The target was a VRR-NUC domain-containing protein from Eubacteriales, possibly represented here by a single domain.

Target sequence: MNKPKSEANIQSQIRSFVSIEKLGVLFRANVGEAWTGERIEKNADGSITIHNPRRFKSGLPMGFSDLFGVAEMGRAVFIEVKSPTGRLRPDQENFLREMAKRGAFAGVARSPEDAEKIFRGALVGLK

Starting minibinder sequence: MKNYPSFSEIFKNYPGLSPEMAEIMGLIGELFYKKASKEEFDIVQKYIDEGKHKEAIKYLKENL

Modelled complex:
Amino acid sequence: MNKPKSEANIQSQIRSFVSIEKLGVLFRANVGEAWTGERIEKNADGSITIHNPRRFKSGLPMGFSDLFGVAEMGRAVFIEVKSPTGRLRPDQENFLREMAKRGAFAGVARSPEDAEKIFRGALVGLK
Amino acid sequence: MKNYPSFSEIFKNYPGLSPEMAEIMGLIGELFYKKASKEEFDIVQKYIDEGKHKEAIKYLKENL
């Protein structure tokens, strides 16, 4: 019996795969603004306590991919991670296509295999 | 060779990208070229996760 994989689990598998196979290195990106702090606790009533809170600003444009990094020869890589059923938003697609137009590796990955193809220059998940 | 542009080439004059993040991305490329350790990349990831962009830049410059 197969359980659905979350985007976070798929993202972790991709980062591990890329590192183990020595394809490059990938970083996580969080687009937008939020509250964060030194420690974040989820309380029993569902609320969240943020210790020593501060404002987070990503400094990243709208549609920026979940993962960014470098491949061999320093080539920039941008990967949007989706669950098997997740759909690419128009702003996400526009970002990835612009990165590909500028010469980066860019694509949508639903598995480590997809990420490997992106690292080889395929436009996975982009027409 | 020229089929593989760097972050600096990709993000030249890119709207919506903060100057600090643009600098971080350029320095990450250089850190990768010097074959930095996983531990060094993990430290950079932590600063990015926390939005501590100036700290990330300082760390990157000190380790290049």
């Amino acid at each position: 019996m197969n359980k659905p994989k979350s985007e976070a689990n798929i993202q972790s598998q991709i980062r591990s795969f890329v590192s183990i196979e020595k394809l490059g290195v990938l970083f996580r990106a969080n687009v937008g603004e939020a509250w964060t702090g030194e420690r974040i606790e989820k309380n029993a009533d569902g609320s969240i306590t943020i210790h020593n809170p501060r404002r987070f600003k990503s400094g990243l444009p709208m549609g920026f991919s979940d993962l960014f990094g470098v491949a061999e020869m320093g080539r920039a890589v941008f990967i949007e991670v989706k669950s098997p059923t997740g759909r690419l938003r128009p702003d996400q697609e526009n970002f990835l296509r612009e990165m590909a137009k500028r010469g980066a590796f860019a694509g949508v990955a639903r598995s480590p295999e997809d990420a490997e193809k992106i690292f080889r220059g395929a436009l996975v998940g982009l027409k | 060779m020229k089929n593989y542009p760097s972050f600096s080439e990709i993000f030249k004059n890119y709207p919506g990208l903060s100057p600090e993040m643009a600098e971080i991305m350029g320095l990450i490329g250089e850190l990768f070229y010097k074959k930095a350790s996983k531990e060094e990349f993990d430290i950079v990831q932590k600063y990015i996760d926390e939005g501590k962009h100036k700290e990330a830049i300082k760390y990157l410059k000190e380790n290049l």

All structures and outcomes below were predicted computationally, and none was tested by experiment.

## Mutant 1

With aspartate in place of Tyr14 and proline in place of Ser18, the binder was predicted to bind more weakly than the starting design. Tyr14 had reached from a loop to target Pro61, Phe95, Met99 and Arg102, a largely nonpolar patch that the short, charged aspartate only grazed. Proline, lacking an amide hydrogen, gave up the backbone hydrogen bond to target Gly59. Either loss could have been responsible.

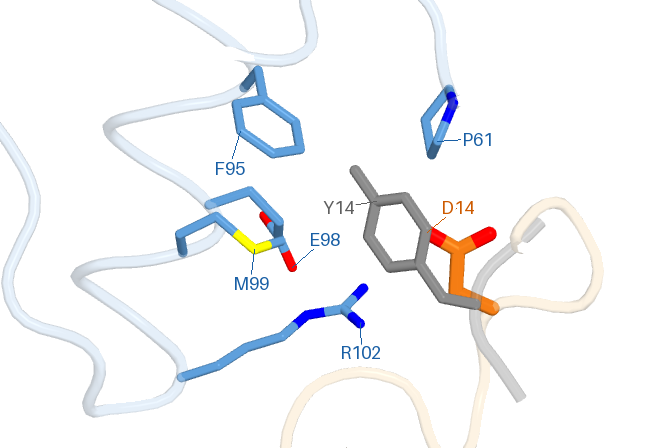
Aspartate in place of Tyr14 near Pro61, Phe95, Met99 and Arg102, with the old side chain gray, the new one orange and target residues blue. In every panel, a dashed line is a polar contact in that particular model; the description keeps to bonds found in a majority of the models.

## Mutant 2

Leucine in place of Phe7 and tyrosine in place of Phe41 spared the predicted affinity. Leucine, in the first helix, still lay against target Gly69, Val70, Ala76 and Phe78, and tyrosine, in the third, still covered target Val25 and Phe27. The preserved hydrophobic packing probably explained the tolerance.

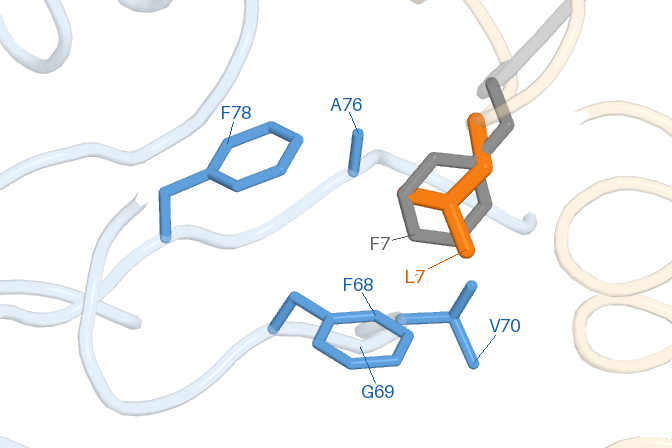
Leucine in place of Phe7, with target Gly69, Val70, Ala76 and Phe78.

## Mutant 3

Alanine in place of Lys12, glutamate in place of Ile28 and methionine in place of Gln45 left the modelled grip far looser, with no reliable binding pose. Lys12 had been peripheral, but Ile28 had rested on target Phe27, while Gln45 had hydrogen-bonded to target Arg15 and the Arg28 backbone. A charge beside an aromatic ring and the loss of a polar anchor were both plausible causes.

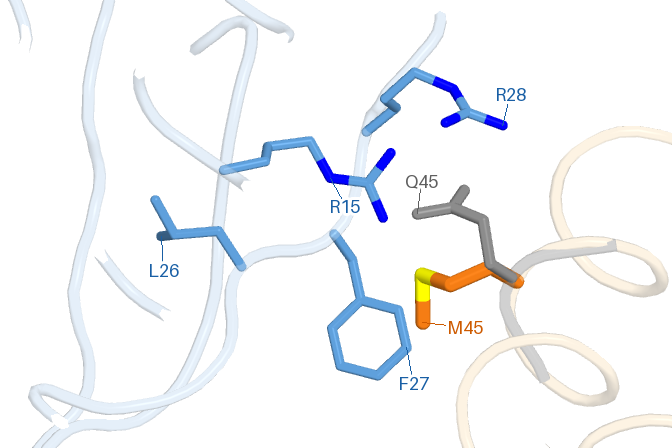
Methionine in place of Gln45, overlaid on the earlier pose, with target Arg15, Phe27 and Arg28.

## Mutant 4

The mutant with aspartate in place of Asn3, glutamine in place of Tyr4 and serine in place of Met21 underperformed the starting design in the predictions. Position 3 stayed clear of the target, and Gln4 hydrogen-bonded to target Arg75, where tyrosine had packed. Ser21 exchanged packing on target Gly59 and Leu60 for hydrogen bonds to the backbone of Ser58 and Gly59. These bonds may not have repaid the lost nonpolar surface.

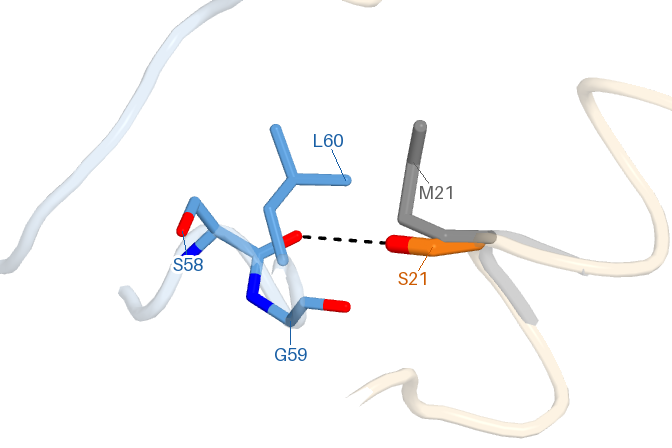
Serine in place of Met21, with target Ser58, Gly59 and Leu60.

## Mutant 5

With methionine in place of Phe7, glycine in place of Leu17 and glutamine in place of Ile48, the computed affinity fell. Met7 no longer reached target Val70 or Phe78, and Gly17 had no side chain to lay against target Pro61. Position 48 remained marginal, so thinner packing at the other sites was a likely cause.

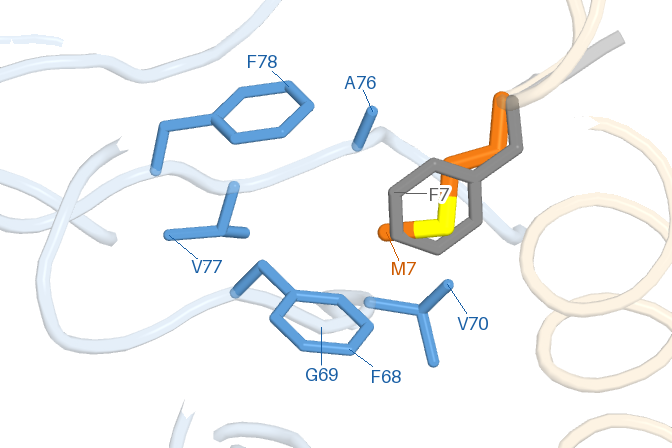
Methionine in place of Phe7, with target Gly69, Val70, Ala76 and Phe78.

## Mutant 6

Tyrosine in place of Lys12 with glutamate in place of Ile28 was expected to bind far more weakly, and no dependable pose emerged. Glu28 was shared with mutant 3, which suggested, without isolating it, that a carboxylate was poorly accommodated beside target Phe27.

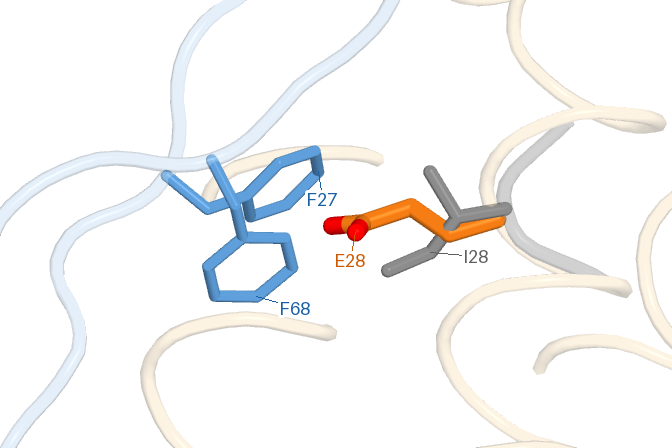
Glutamate in place of Ile28, overlaid on the earlier pose, with target Phe27 and Phe68.

## Mutant 7

Threonine in place of Gly29 and aspartate in place of Glu30, both in the second helix, boosted the predicted affinity. Position 29 still only brushed target Val70, and position 30 made no lasting contact, so the local contacts did not explain the gain. Elsewhere, the binder's Lys12 backbone bonded to target Arg102 and its Tyr14 reached target Glu98. This mutant became the best design so far.

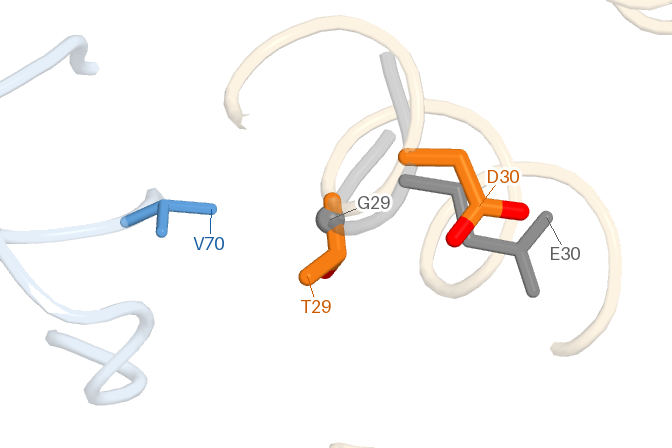
Threonine in place of Gly29 and aspartate in place of Glu30, with target Val70.

## Mutant 8

With glutamate in place of Tyr4, isoleucine in place of Met21 and tyrosine in place of His53, the modelled grip was about as tight as before. Ile21 kept the packing on target Gly59 and Leu60. Glu4 drew back from target Met73 and Arg75, and Tyr53 from target Ser58, perhaps offset by new backbone bonds to target Leu60 and Ala76. The mutations were not retained.

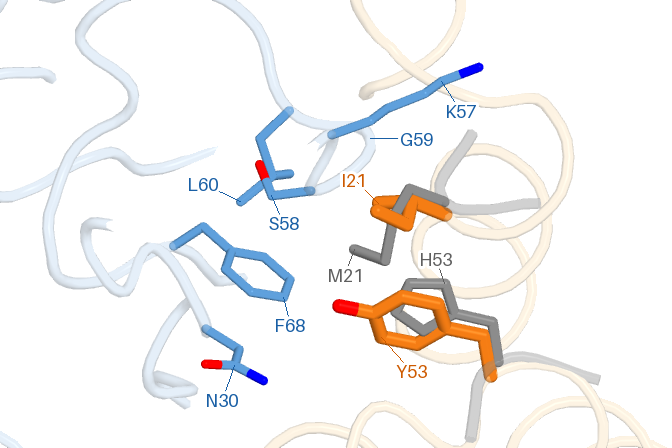
Isoleucine in place of Met21 and tyrosine in place of His53, with target Asn30, Ser58, Gly59 and Leu60.

## Mutant 9

Isoleucine in place of Phe32, with tryptophan in place of both Gln45 and Glu50, fell far short of the best design so far in the predictions. No pose could be trusted. Phe32 had spanned target Gly24, Val25, Val70 and Ala71, and the Glu50 backbone had bonded to target Arg54. Isoleucine may have underfilled its site, while tryptophan probably could not reproduce the hydrogen bonds of Gln45.

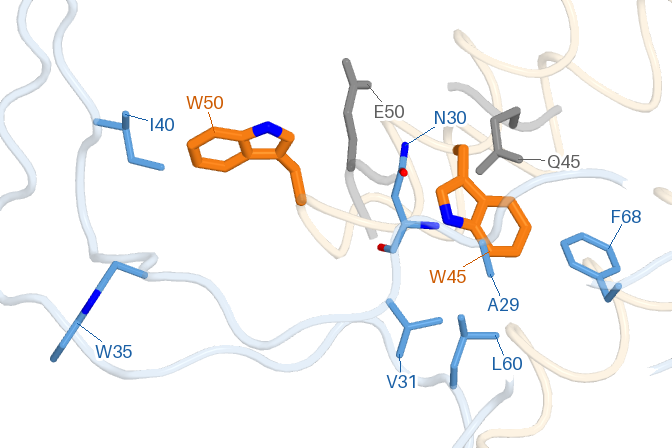
Tryptophan in place of Gln45 and Glu50, with target Asn30, Val31, Trp35 and Phe68.

## Mutant 10

With valine in place of both Phe7 and Pro15, the predicted affinity dropped. Val7 kept target Ala76 but lost Val70 and Phe78, apparently being too short for this site. Val15, like proline, only skimmed target Pro61, although an effect on the loop's shape remained possible.

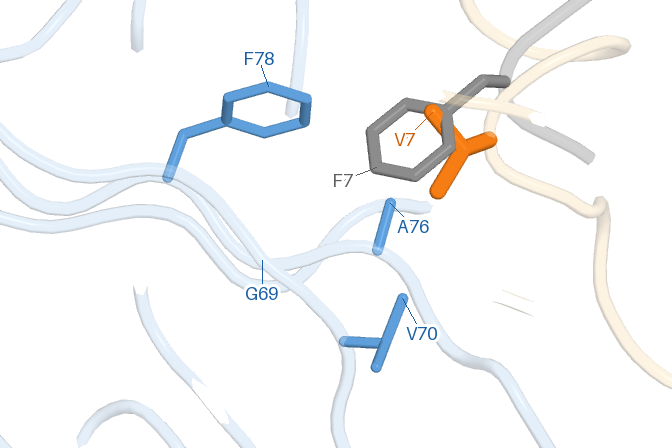
Valine in place of Phe7, with target Val70, Ala76 and Phe78.

## Mutant 11

The mutant with histidine in place of Tyr4, tyrosine in place of Ile10 and lysine in place of Tyr14 was expected to bind more weakly than the best design so far. His4 lost target Arg75, and Tyr10 left target Met99 for Ala76 and Gly103. Lys14 kept target Pro61 and Phe95 but lost Glu98, Met99 and Arg102. As in mutant 1, a charged residue seemed a poor substitute for the ring at position 14.

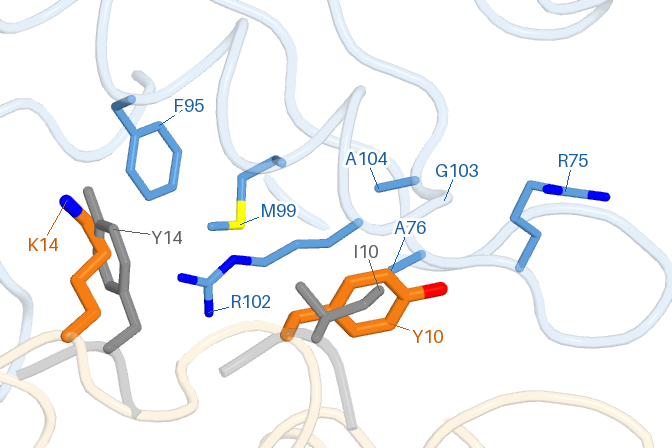
Tyrosine in place of Ile10 and lysine in place of Tyr14, with target Ala76, Phe95, Met99 and Arg102.

## Mutant 12

Serine in place of Lys2, valine in place of Ala22 and glutamine in place of Lys38 raised the computed affinity. None of these positions had held a steady contact, but Ser2 now hydrogen-bonded to the backbone of target Met73, and Gln38 to target Ser19; Val22 stayed clear. Binder Asp49 also bonded to target Asn30. These polar additions may have outweighed some packing lost elsewhere, and the mutations were carried forward.

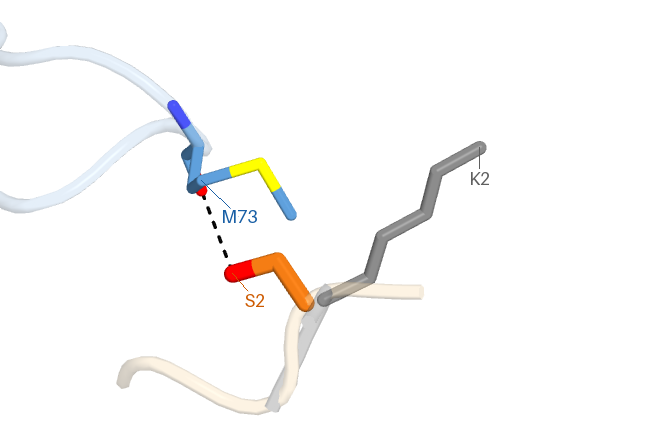
Serine in place of Lys2, with target Met73.

## Mutant 13

Isoleucine in place of Pro15, arginine in place of Gln45 and histidine in place of Glu50 made the modelled grip far looser. Position 15 remained peripheral, but Arg45 brought a positive charge close to target Arg15, probably causing repulsion. His50 lost the backbone bond to target Arg54, and binder Asp49 lost both its salt bridge to target Arg28 and its bond to Asn30.

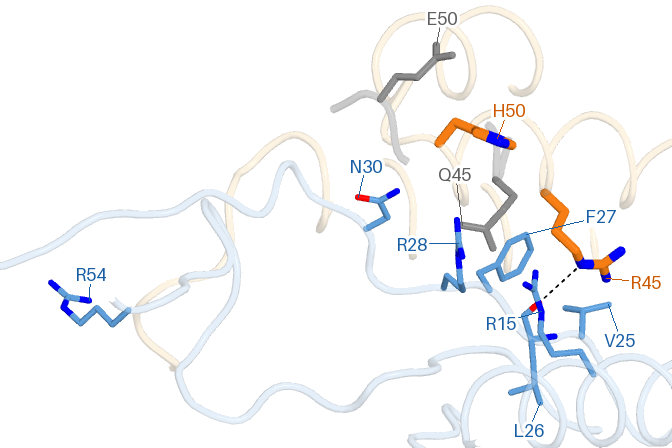
Arginine in place of Gln45 and histidine in place of Glu50, with target Arg15, Arg28, Asn30 and Arg54.

## Mutant 14

Aspartate in place of Gly26, leucine in place of Tyr33 and leucine in place of Ala56 outperformed the best design so far in the predictions. Leu33 still packed on target Met73 and Gly74, without tyrosine's hydrogen bond. Positions 26 and 56 made no steady contact, though their new residues may have stabilized the binder's helices. Binder Met21 and Ile28 now reached target Phe68, and Thr29 reached target Gly74. The whole set was kept.

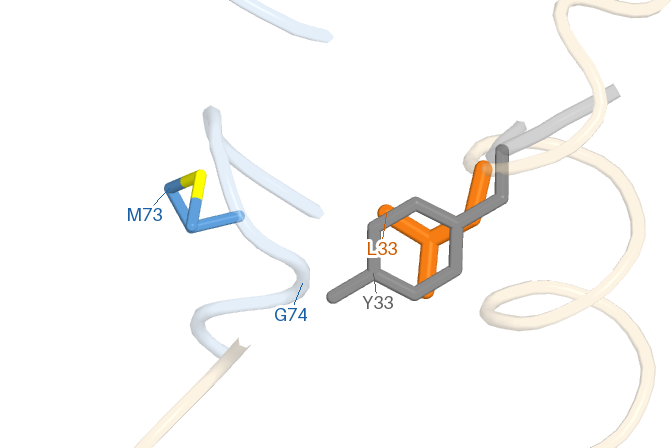
Leucine in place of Tyr33, with target Met73 and Gly74.

## Mutant 15

With glycine in place of Pro5, tyrosine in place of Ile10 and aspartate in place of Gln45, the predicted affinity fell sharply. Gly5 lost target Gly103, and Tyr10 again left target Met99. Asp45 formed a salt bridge with target Arg15 but no longer reached Arg28, suggesting that complementary charge could not replace glutamine's length and hydrogen bonding.

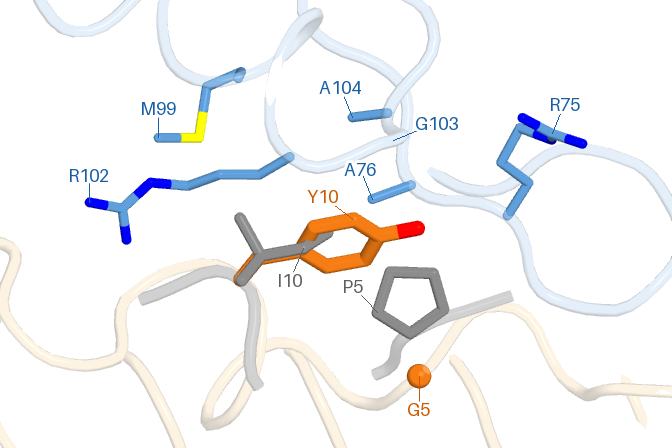
Tyrosine in place of Ile10 and glycine in place of Pro5, with target Ala76, Met99, Arg102 and Gly103.

## Mutant 16

The mutant with leucine in place of Phe7, phenylalanine in place of Leu17 and tyrosine in place of His53 was expected to bind far more weakly. Leu7 lost target Phe78, while Tyr53 gained target Phe56 and a bond to the Ser58 backbone. Phe17 spread onto target Leu60, Phe64 and Phe95, but binder Phe11 lost the latter two. Since Leu7 and Tyr53 had each appeared in neutral mutants, crowding by Phe17 was the leading suspect.

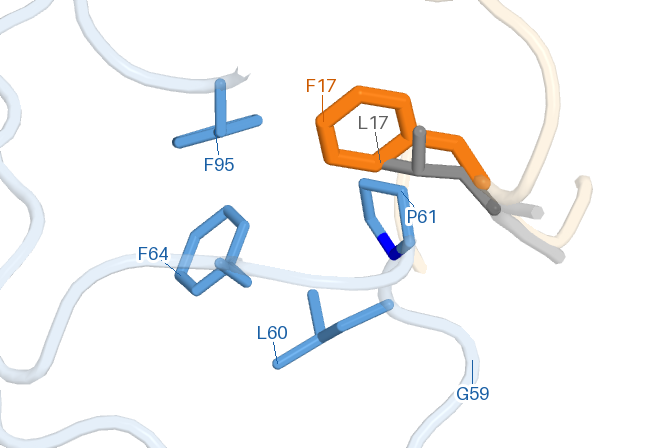
Phenylalanine in place of Leu17, with target Leu60, Pro61, Phe64 and Phe95.

## Mutant 17

Leucine in place of Phe41 and isoleucine in place of Val44 left the predicted affinity about unchanged. Both still packed on target Phe27, and Leu41 on target Val25, suggesting that an aromatic ring was unnecessary here. The mutations were not adopted.

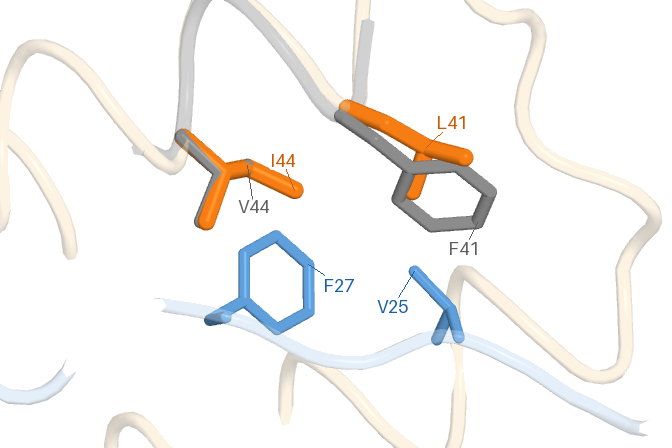
Leucine in place of Phe41 and isoleucine in place of Val44, with target Val25 and Phe27.

## The final design

The best design overall was mutant 14, which also carried the mutations of mutants 7 and 12. It had a confidently modelled interface and was predicted to bind far better than the starting design.

Final sequence: MSNYPSFSEIFKNYPGLSPEMVEIMDLITDLFLKKASQEEFDIVQKYIDEGKHKELIKYLKENL

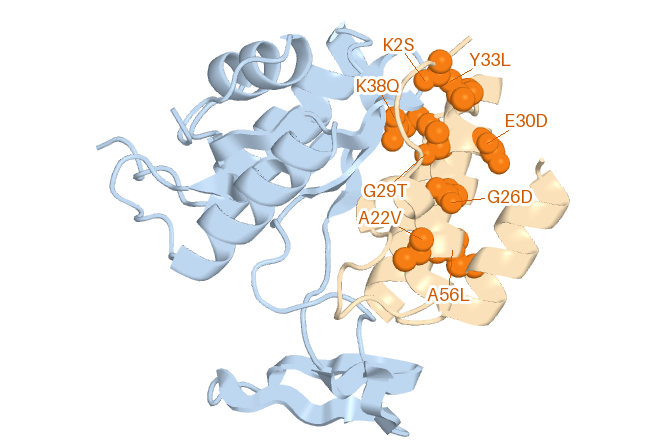
The final complex, with the target pale blue, the binder pale orange and side chains differing from the start as orange spheres.

The predictions favored broad hydrophobic coverage of the target, although no mutation was tested alone. Binder Phe7, Ile10, Phe11 and Tyr14 covered target Phe64, Phe78, Phe95 and Met99, with medium-sized Leu17 beside them on target Pro61. Binder Met21, Met25, Ile28 and Phe32 lined the target surface around Val25, Phe27, Leu60 and Phe68. Positions 21, 33, 41 and 44 accepted other hydrophobic residues. Against target Arg15 and Arg28, the predictions favored glutamine at position 45 and aspartate at 49, and small or neutral polar residues may have helped at peripheral positions 2 and 38.

They argued against charge at binder positions 14 and 28, very short side chains at 7, 17 and 21, bulky rings at 10 and 17, and every tested replacement of Gln45.